# Side-chain replacements in a minibinder against a bacterial DinB family protein

The target, a bacterial DinB family protein: MSNHLQNFLADAALKAAADLETALGRVPAEKRNWSAMGDARPPLDLVAECALLNGSTANLIETHQFTTDFEQYGRDKAALAQDEAAALALLRENSARVAETIRAVPSEDLAIQVEMPWGPMTLEQIISYPFWNMSYHEGQINYVASLLGCLK

The starting binder, 66 residues long: SSIDYFKEEIEKVRKSKNLSPKEKEKLLQAIEIELLGDGDFGQFLSEEQKESLKNFIEEQLKKIFQ

In silico complex, binder last:
């Protein structure tokens, strides 16, 4: 049977990851760890999140179990936010991994419900998350670039 | 479905033996932004759940400096 949804969302996640990296590149290097104002998150903090969450989402799809450790996640994200090369390498690695994991979901499994802290989600909903999350944060980074007059 | 999972993780941060009070404060404030922001976990939480987590985090922040 055709896996059109899985293939579409895997390709969308890979494109969103590439676009996220392009958006970060628009921001001057000295502004990549800068908060524009208020509670705005720095561009590199957003990229680090996406890199980590793509790995966590691949694990979630494979195991059907949501886990998190806020202390460890916070430390890992902070370290990546201080090492752009490492953050981008992890983004590429985990985007490839989560895309492969999405492609591998059998169509009959799309209705499987996974218990999340906020309630059940289907695998269909979960495999859409990497694309959605990276596109959302790309928009935030592009807006920062616009404020700096750097949107190319 | 229960936000108790998040409250347990938040309380573990407050009770951590590996973090100074300032490190605890900084981490809990970052968690608050991420849980309440629609671009992160907040997109999956109802407004009632967000208010409950906000109140719980504020209570934990006060306890750091007792």
């Amino acid at each position: 049977m055709s896996n059109h949804l899985q293939n579409f969302l895997a390709d969308a996640a890979l494109k969103a990851a590439a676009d996220l990296e392009t958006a970060l590149g628009r921001v001057p290097a000295e502004k990549r760890n800068w908060s524009a104002m208020g509670d705005a998150r720095p561009p590199l903090d957003l990229v680090a999140e996406c890199a980590l969450l793509n790995g966590s989402t691949a694990n979630l799809i494979e195991t059907h179990q949501f886990t998190t450790d806020f202390e460890q996640y916070g430390r890992d994200k902070a370290a990546l936010a201080q090492d752009e090369a490492a953050a981008l390498a992890l983004l590429r690695e985990n985007s490839a991994r989560v895309a492969e994991t999405i492609r591998a979901v059998p169509s009959e499994d799309l209705a499987i419900q996974v218990e999340m802290p906020w309630g059940p989600m289907t695998l269909e909903q979960i495999i859409s998350y990497p694309f959605w999350n990276m596109s959302y944060h790309e928009g935030q980074i592009n807006y920062v670039a616009s404020l700096l007059g750097c949107l190319k | 479905s229960s936000i108790d999972y998040f409250k347990e993780e938040i309380e573990k941060v407050r009770k951590s033996k590996n973090l100074s009070p300032k490190e605890k404060e900084k981490l809990l404030q970052a968690i608050e932004i991420e849980l309440l922001g629609d671009g992160d976990f907040g997109q999956f939480l109802s407004e009632e759940q967000k208010e409950s987590l906000k109140n719980f985090i504020e209570e934990q922040l006060k306890k750091i400096f007792q």

The target site has an aromatic and nonpolar surface, including Phe66, Phe70, Pro117, Trp118 and Met121. It also has a more polar region, where the opposite charges of Arg41 and Glu49 lie near Trp132, Asn133, Tyr136 and His137. The binder meets the site with two helices and the loop following each.

Binding has not been measured: every structure and effect described here is a computational prediction. Each variant is compared with the parent sequence, meaning the best design up to that point.

## E9R and F44L

With E9R and F44L, predicted binding goes down sharply. In the parent sequence, Glu9 of helix 1 hydrogen-bonds to the backbone of target Phe70, while the binder's loop residue Phe44 rests against target Trp118, Met121 and Tyr129. The variant cannot be placed reliably on the target, so its contacts offer no explanation. The starting design remains the parent.

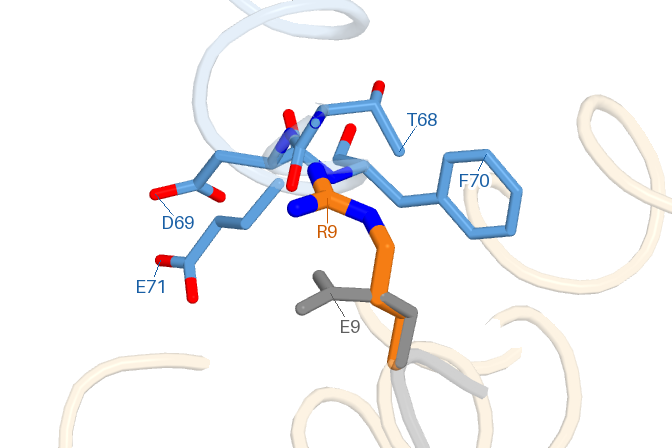
E9R, laid onto the earlier pose near target Asp69 and Phe70, with the old side chain gray, the new one orange and target residues blue. Each close-up shows one of several predicted models, with close polar atoms joined by dashes; a bond that most other predictions lack is treated as absent in the text.

## A30M and G39E

Benchmarked against the parent sequence, this variant ranks higher for predicted binding. Binder Ala30, in helix 2, has no steady partner, whereas methionine reaches target Tyr73. In the binder's loop, Gly39 offers a backbone hydrogen bond to target His137; glutamate instead forms a salt bridge with target Arg41 and lies against Tyr136 and His137. Either longer side chain may help by reaching unused surface. Both replacements are carried forward.

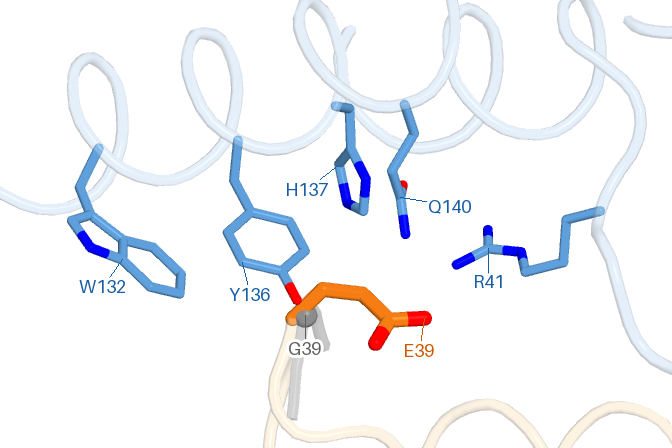
G39E with target Arg41, Trp132, Tyr136 and His137.

## I3F and L27S

The predicted affinity of this variant comes out far behind the parent's. Binder Ile3, in helix 1, only grazes target Pro117, and binder Leu27, in helix 2, leans on target Glu71. No dependable pose emerges for the variant. Serine removes nonpolar bulk and favors helices less than leucine does, a possible cause that cannot be separated from I3F. Neither is kept.

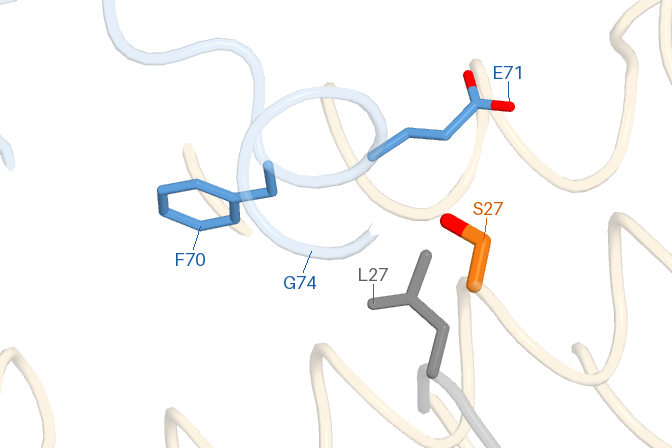
L27S with target Phe70, Glu71 and Gly74.

## S16R and M30I

Here the replacements are S16R and M30I, and the result is predicted to be a much looser binder. The parent's loop residue Ser16 hydrogen-bonds to target Glu71, and its Met30 touches target Tyr73. Arginine might seem a natural partner for glutamate, but the variant's placement is too uncertain to show any pairing, or whether the shorter, branched isoleucine still reaches the target. The parent stands.

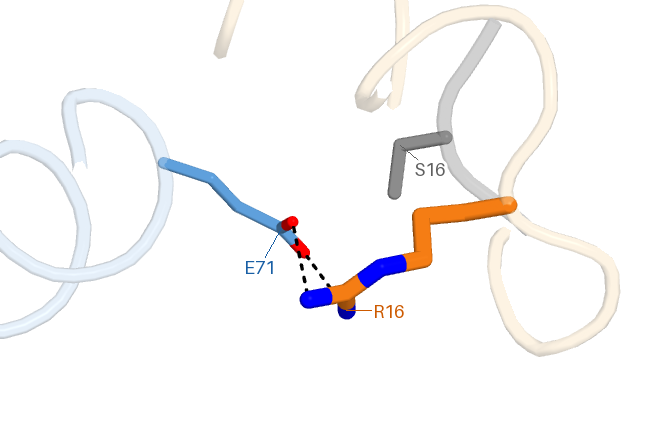
S16R beside target Glu71.

## F6L and E9Q

After these two replacements in helix 1, the binder is expected to bind more tightly. Binder Phe6 touches target Phe66, Phe70, Pro117 and Trp118, while leucine retains only Pro117. Binder Gln9 lies against target Thr68 and Phe70, just as glutamate does.

Elsewhere, binder Ile3 and Gln49 gain hydrogen bonds to the backbones of target Pro117 and Trp118, respectively. A smaller side chain may let the binder settle differently, or removing a charge may suit the surface near target Asp69. Both replacements join the parent sequence.

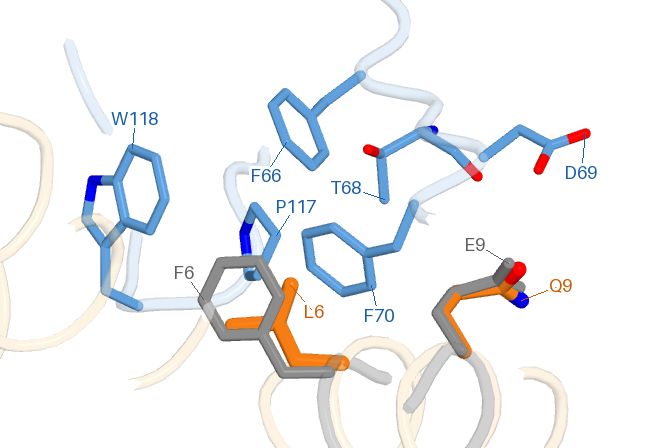
F6L and E9Q with target Phe66, Thr68, Phe70, Pro117 and Trp118.

## Y5V and I33W

Once Y5V and I33W are made, the binder is predicted to hold the target about as before. Valine in helix 1 gives up binder Tyr5's contacts with target Phe66, Thr67 and Thr68. In helix 2, Ile33 rests on target Asp39, whereas tryptophan merely brushes target Asp39 and Arg41. New hydrogen bonds from binder Gln9 to the target backbone at Thr68 and Phe70 may compensate. The parent is retained.

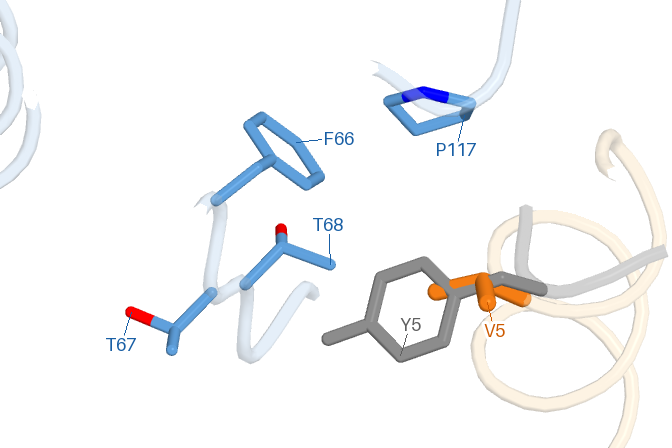
Y5V with target Phe66, Thr67, Thr68 and Pro117.

## M30F and D38F

With M30F and D38F, computed binding falls steeply. Binder position 30 trades its packing against target Tyr73 for glancing contact with Arg41 and Glu49. Binder loop position 38 stays marginal, skimming target Tyr136 instead of Trp132. The pose shifts, and neither ring appears to find a snug place. Both replacements are dropped.

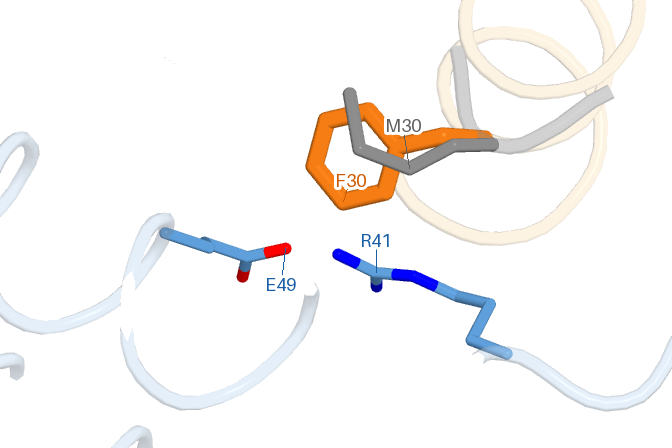
M30F near target Arg41 and Glu49, with the old binder laid onto the new pose.

## E34D and D40K

Set against the parent sequence, this variant ranks higher for predicted binding. The binder's loop residue Asp40 pairs with target Arg41 but sits near the like charge of target Glu49. Lysine reverses this arrangement, bridging to Glu49 while lying near Arg41. It also keeps a hydrogen bond to target His137, adds one to Asn133, and packs against Trp132 and Tyr136. Its long hydrocarbon stem and charged tip plausibly suit this mix of aromatic and polar groups.

In helix 2, shortening binder Glu34 to aspartate preserves the salt bridge with target Arg41. It loses contact with target Tyr73 and Lys77 but moves clear of the negative Asp45, although Glu49 remains close. Either replacement could contribute, and both are carried forward.

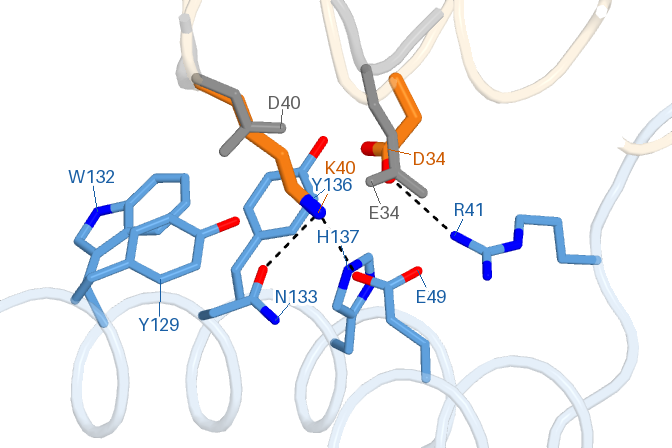
D40K and E34D among target Arg41, Glu49, Trp132, Asn133, Tyr136 and His137, with the old binder laid onto the new pose.

## S16E and K40G

The modelled affinity of this variant comes out far behind. Glycine loses all of binder Lys40's steady contacts, including the salt bridge with target Glu49. At binder position 16, a hydrogen bond to target Glu71 gives way to two neighboring negative charges. The pose shifts, and both changes are plausible causes. Neither is kept.

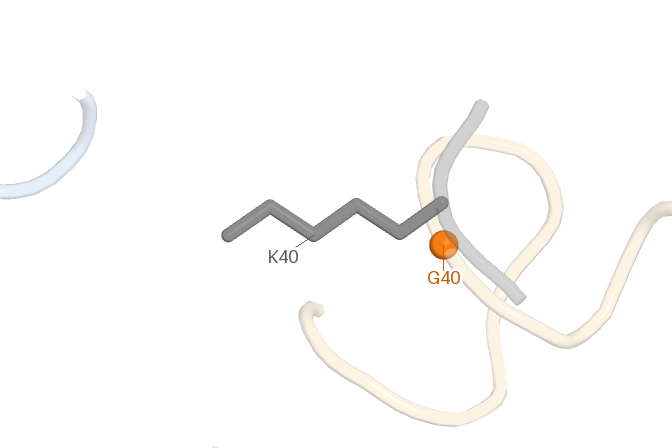
K40G, with the old binder laid onto the new pose and no target residue close enough to draw.

## L27A and F44R

This variant combines L27A with F44R and is predicted to be a far looser binder. Binder Leu27 now lies against target Tyr73, which alanine fails to reach. Binder Phe44 covers target Trp118 and Met121, while arginine hardly meets Trp118. Lost packing at either position could explain the decline. The parent is unchanged.

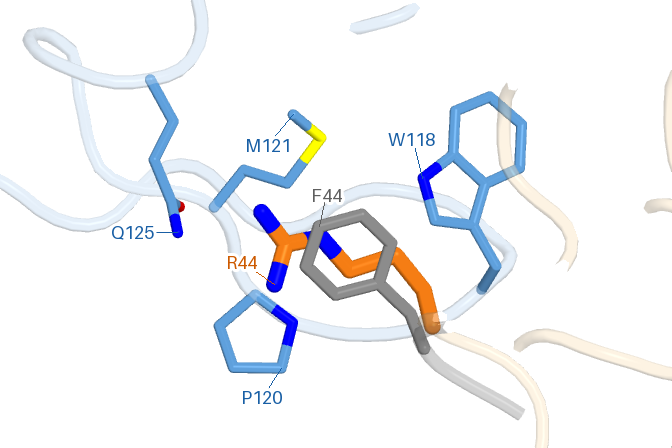
F44R with target Trp118, Pro120, Met121 and Gln125.

## E39G and K40E

After E39G and K40E, the binder is expected to bind much more loosely. In the current parent, Glu39 packs against target Trp132 and Tyr136 and hydrogen-bonds to the latter; glycine makes only faint contacts. Binder Glu40 still hydrogen-bonds to target His137, but faces target Glu49 with a like charge, which probably repels. The pose shifts, and the variant is set aside.

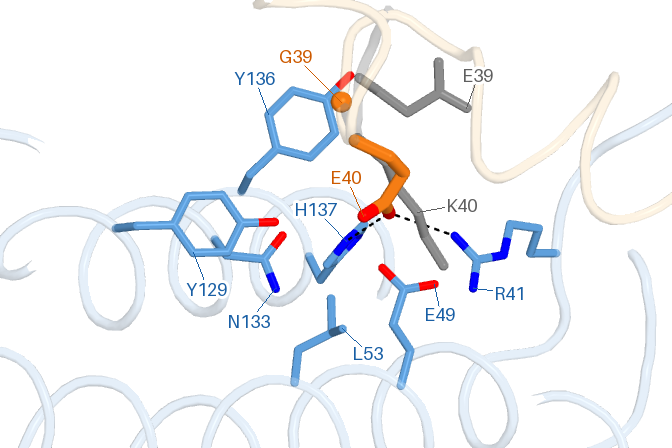
K40E and E39G near target Arg41, Glu49, Tyr136 and His137, with the old binder laid onto the new pose.

## E39G and K40D

Once these two starting residues are restored, the binder is predicted to hold the target far more loosely. Binder Gly39 only skims the surface around target Trp132 and Tyr136. Binder Asp40 regains its salt bridge with target Arg41, but again sits near target Glu49. That bridge apparently cannot make up for what is lost. Because both acidic replacements of Lys40 come with E39G, neither isolates the effect of charge. The parent stands.

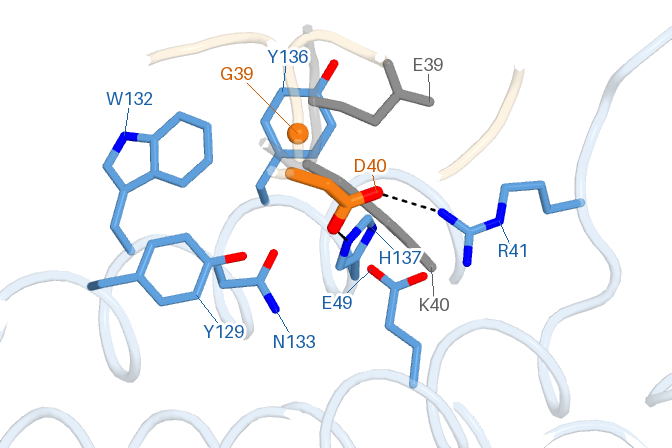
K40D and E39G near target Arg41, Glu49, Trp132 and His137, with the old binder laid onto the new pose.

## D34N and L35P

With D34N and L35P, predicted binding drops sharply. In the parent's helix 2, Asp34 pairs with target Arg41 and Leu35 rests on target Phe70. Asparagine removes the charge, and proline, lacking a backbone amide hydrogen, may disrupt the helix. These remain inferences, since the variant has no reliable pose. Neither replacement is kept.

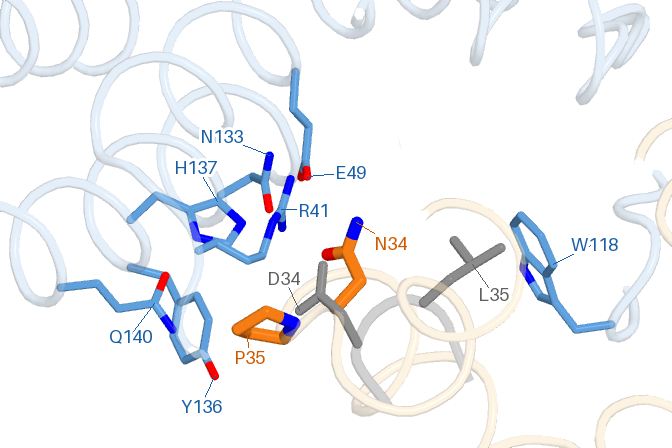
D34N and L35P, laid onto the earlier pose near target Arg41, Glu49, Trp118 and His137.

## F41V and L45F

Compared with the parent sequence, this variant ranks lower for predicted binding. The binder's loop residue Phe41 spans target Trp118, Met121 and Tyr129, whereas valine reaches only Trp118. Phenylalanine at binder position 45 keeps leucine's contact with target Trp118 and adds Pro117. Extra bulk there does not seem to substitute for the ring at position 41, and the parent is retained.

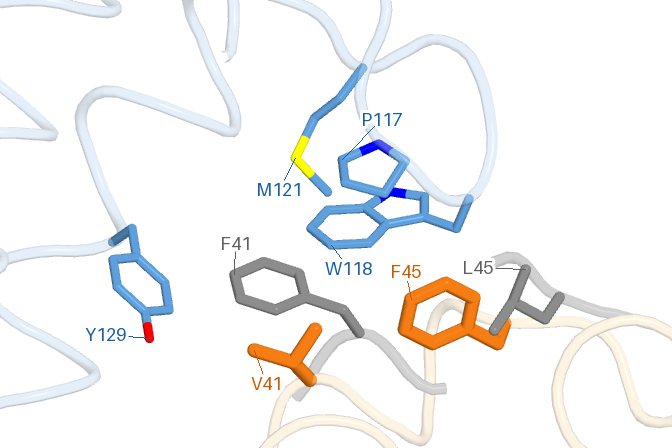
F41V and L45F with target Pro117, Trp118, Met121 and Tyr129.

## D34W and F44M

The computed affinity of this variant comes out far behind. Tryptophan cannot reproduce binder Asp34's salt bridge with target Arg41, and methionine lacks the flat ring that binder Phe44 sets against target Trp118 and Met121. With no trustworthy pose, the cause stays unresolved. Both replacements are discarded.

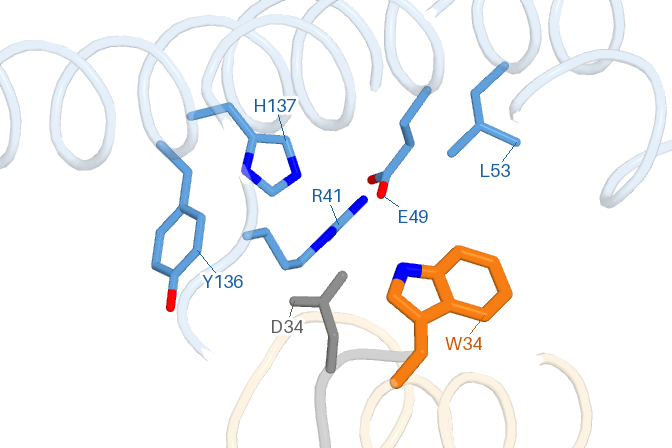
D34W with target Arg41, Glu49, Leu53, Tyr136 and His137.

## K40F and F44V

Here K40F is paired with F44V, and the result is predicted to be a much looser binder. Binder Phe40 packs against target Ser128, Tyr129 and Trp132, but cannot supply lysine's salt bridge or side-chain hydrogen bonds. Binder Val44 touches target Gly119 instead of Trp118 and Met121. The new packing seems a poor exchange, and the parent stands.

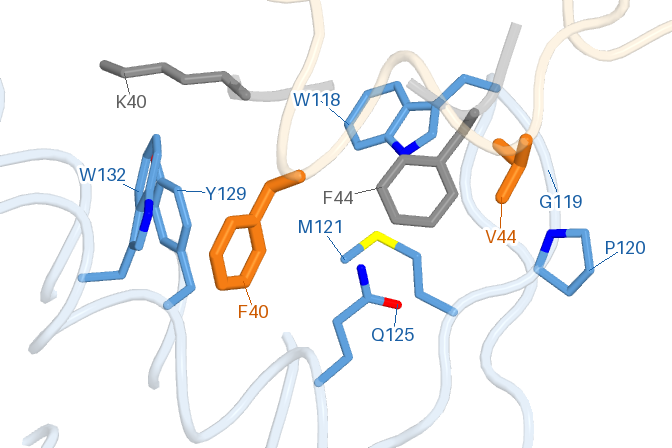
K40F and F44V with target Trp118, Gly119, Met121, Tyr129 and Trp132.

## The resulting design

The best design carries F6L, E9Q, A30M, E34D, G39E and D40K. It ranks far above the start for predicted binding, and its interface is modelled with confidence.

Its sequence: SSIDYLKEQIEKVRKSKNLSPKEKEKLLQMIEIDLLGDEKFGQFLSEEQKESLKNFIEEQLKKIFQ

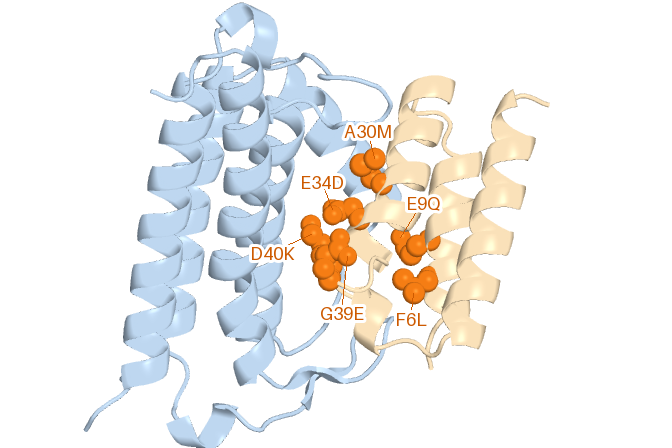
The whole final complex, with the target pale blue, the binder pale orange and side chains that differ from the start as orange spheres.

## What this target wants from a binder

Every variant changes two residues, so preferences at single positions are inferences. In the polar region, the predictions favor lysine at binder position 40, reaching target Glu49, Asn133 and His137. They also favor binder Glu39 against target Trp132 and Tyr136, and a short acidic side chain at binder position 34 to pair with target Arg41.

On the nonpolar surface, they favor aromatic rings at binder positions 41 and 44, covering target Trp118 and Met121. Binder Leu6, Gln9 and Leu35 gather around target Phe70, and binder Leu27 meets target Tyr73. Flexible methionine suits binder position 30, where it ends up against target Arg41, and a small hydrogen-bonding residue suits binder position 16, beside target Glu71. Binder positions 5 and 33 appear more tolerant.

The predictions disfavor variants that replace binder Lys40 or Ser16 with an acid, remove the ring at position 41 or 44, shrink Leu27, or put proline into helix 2.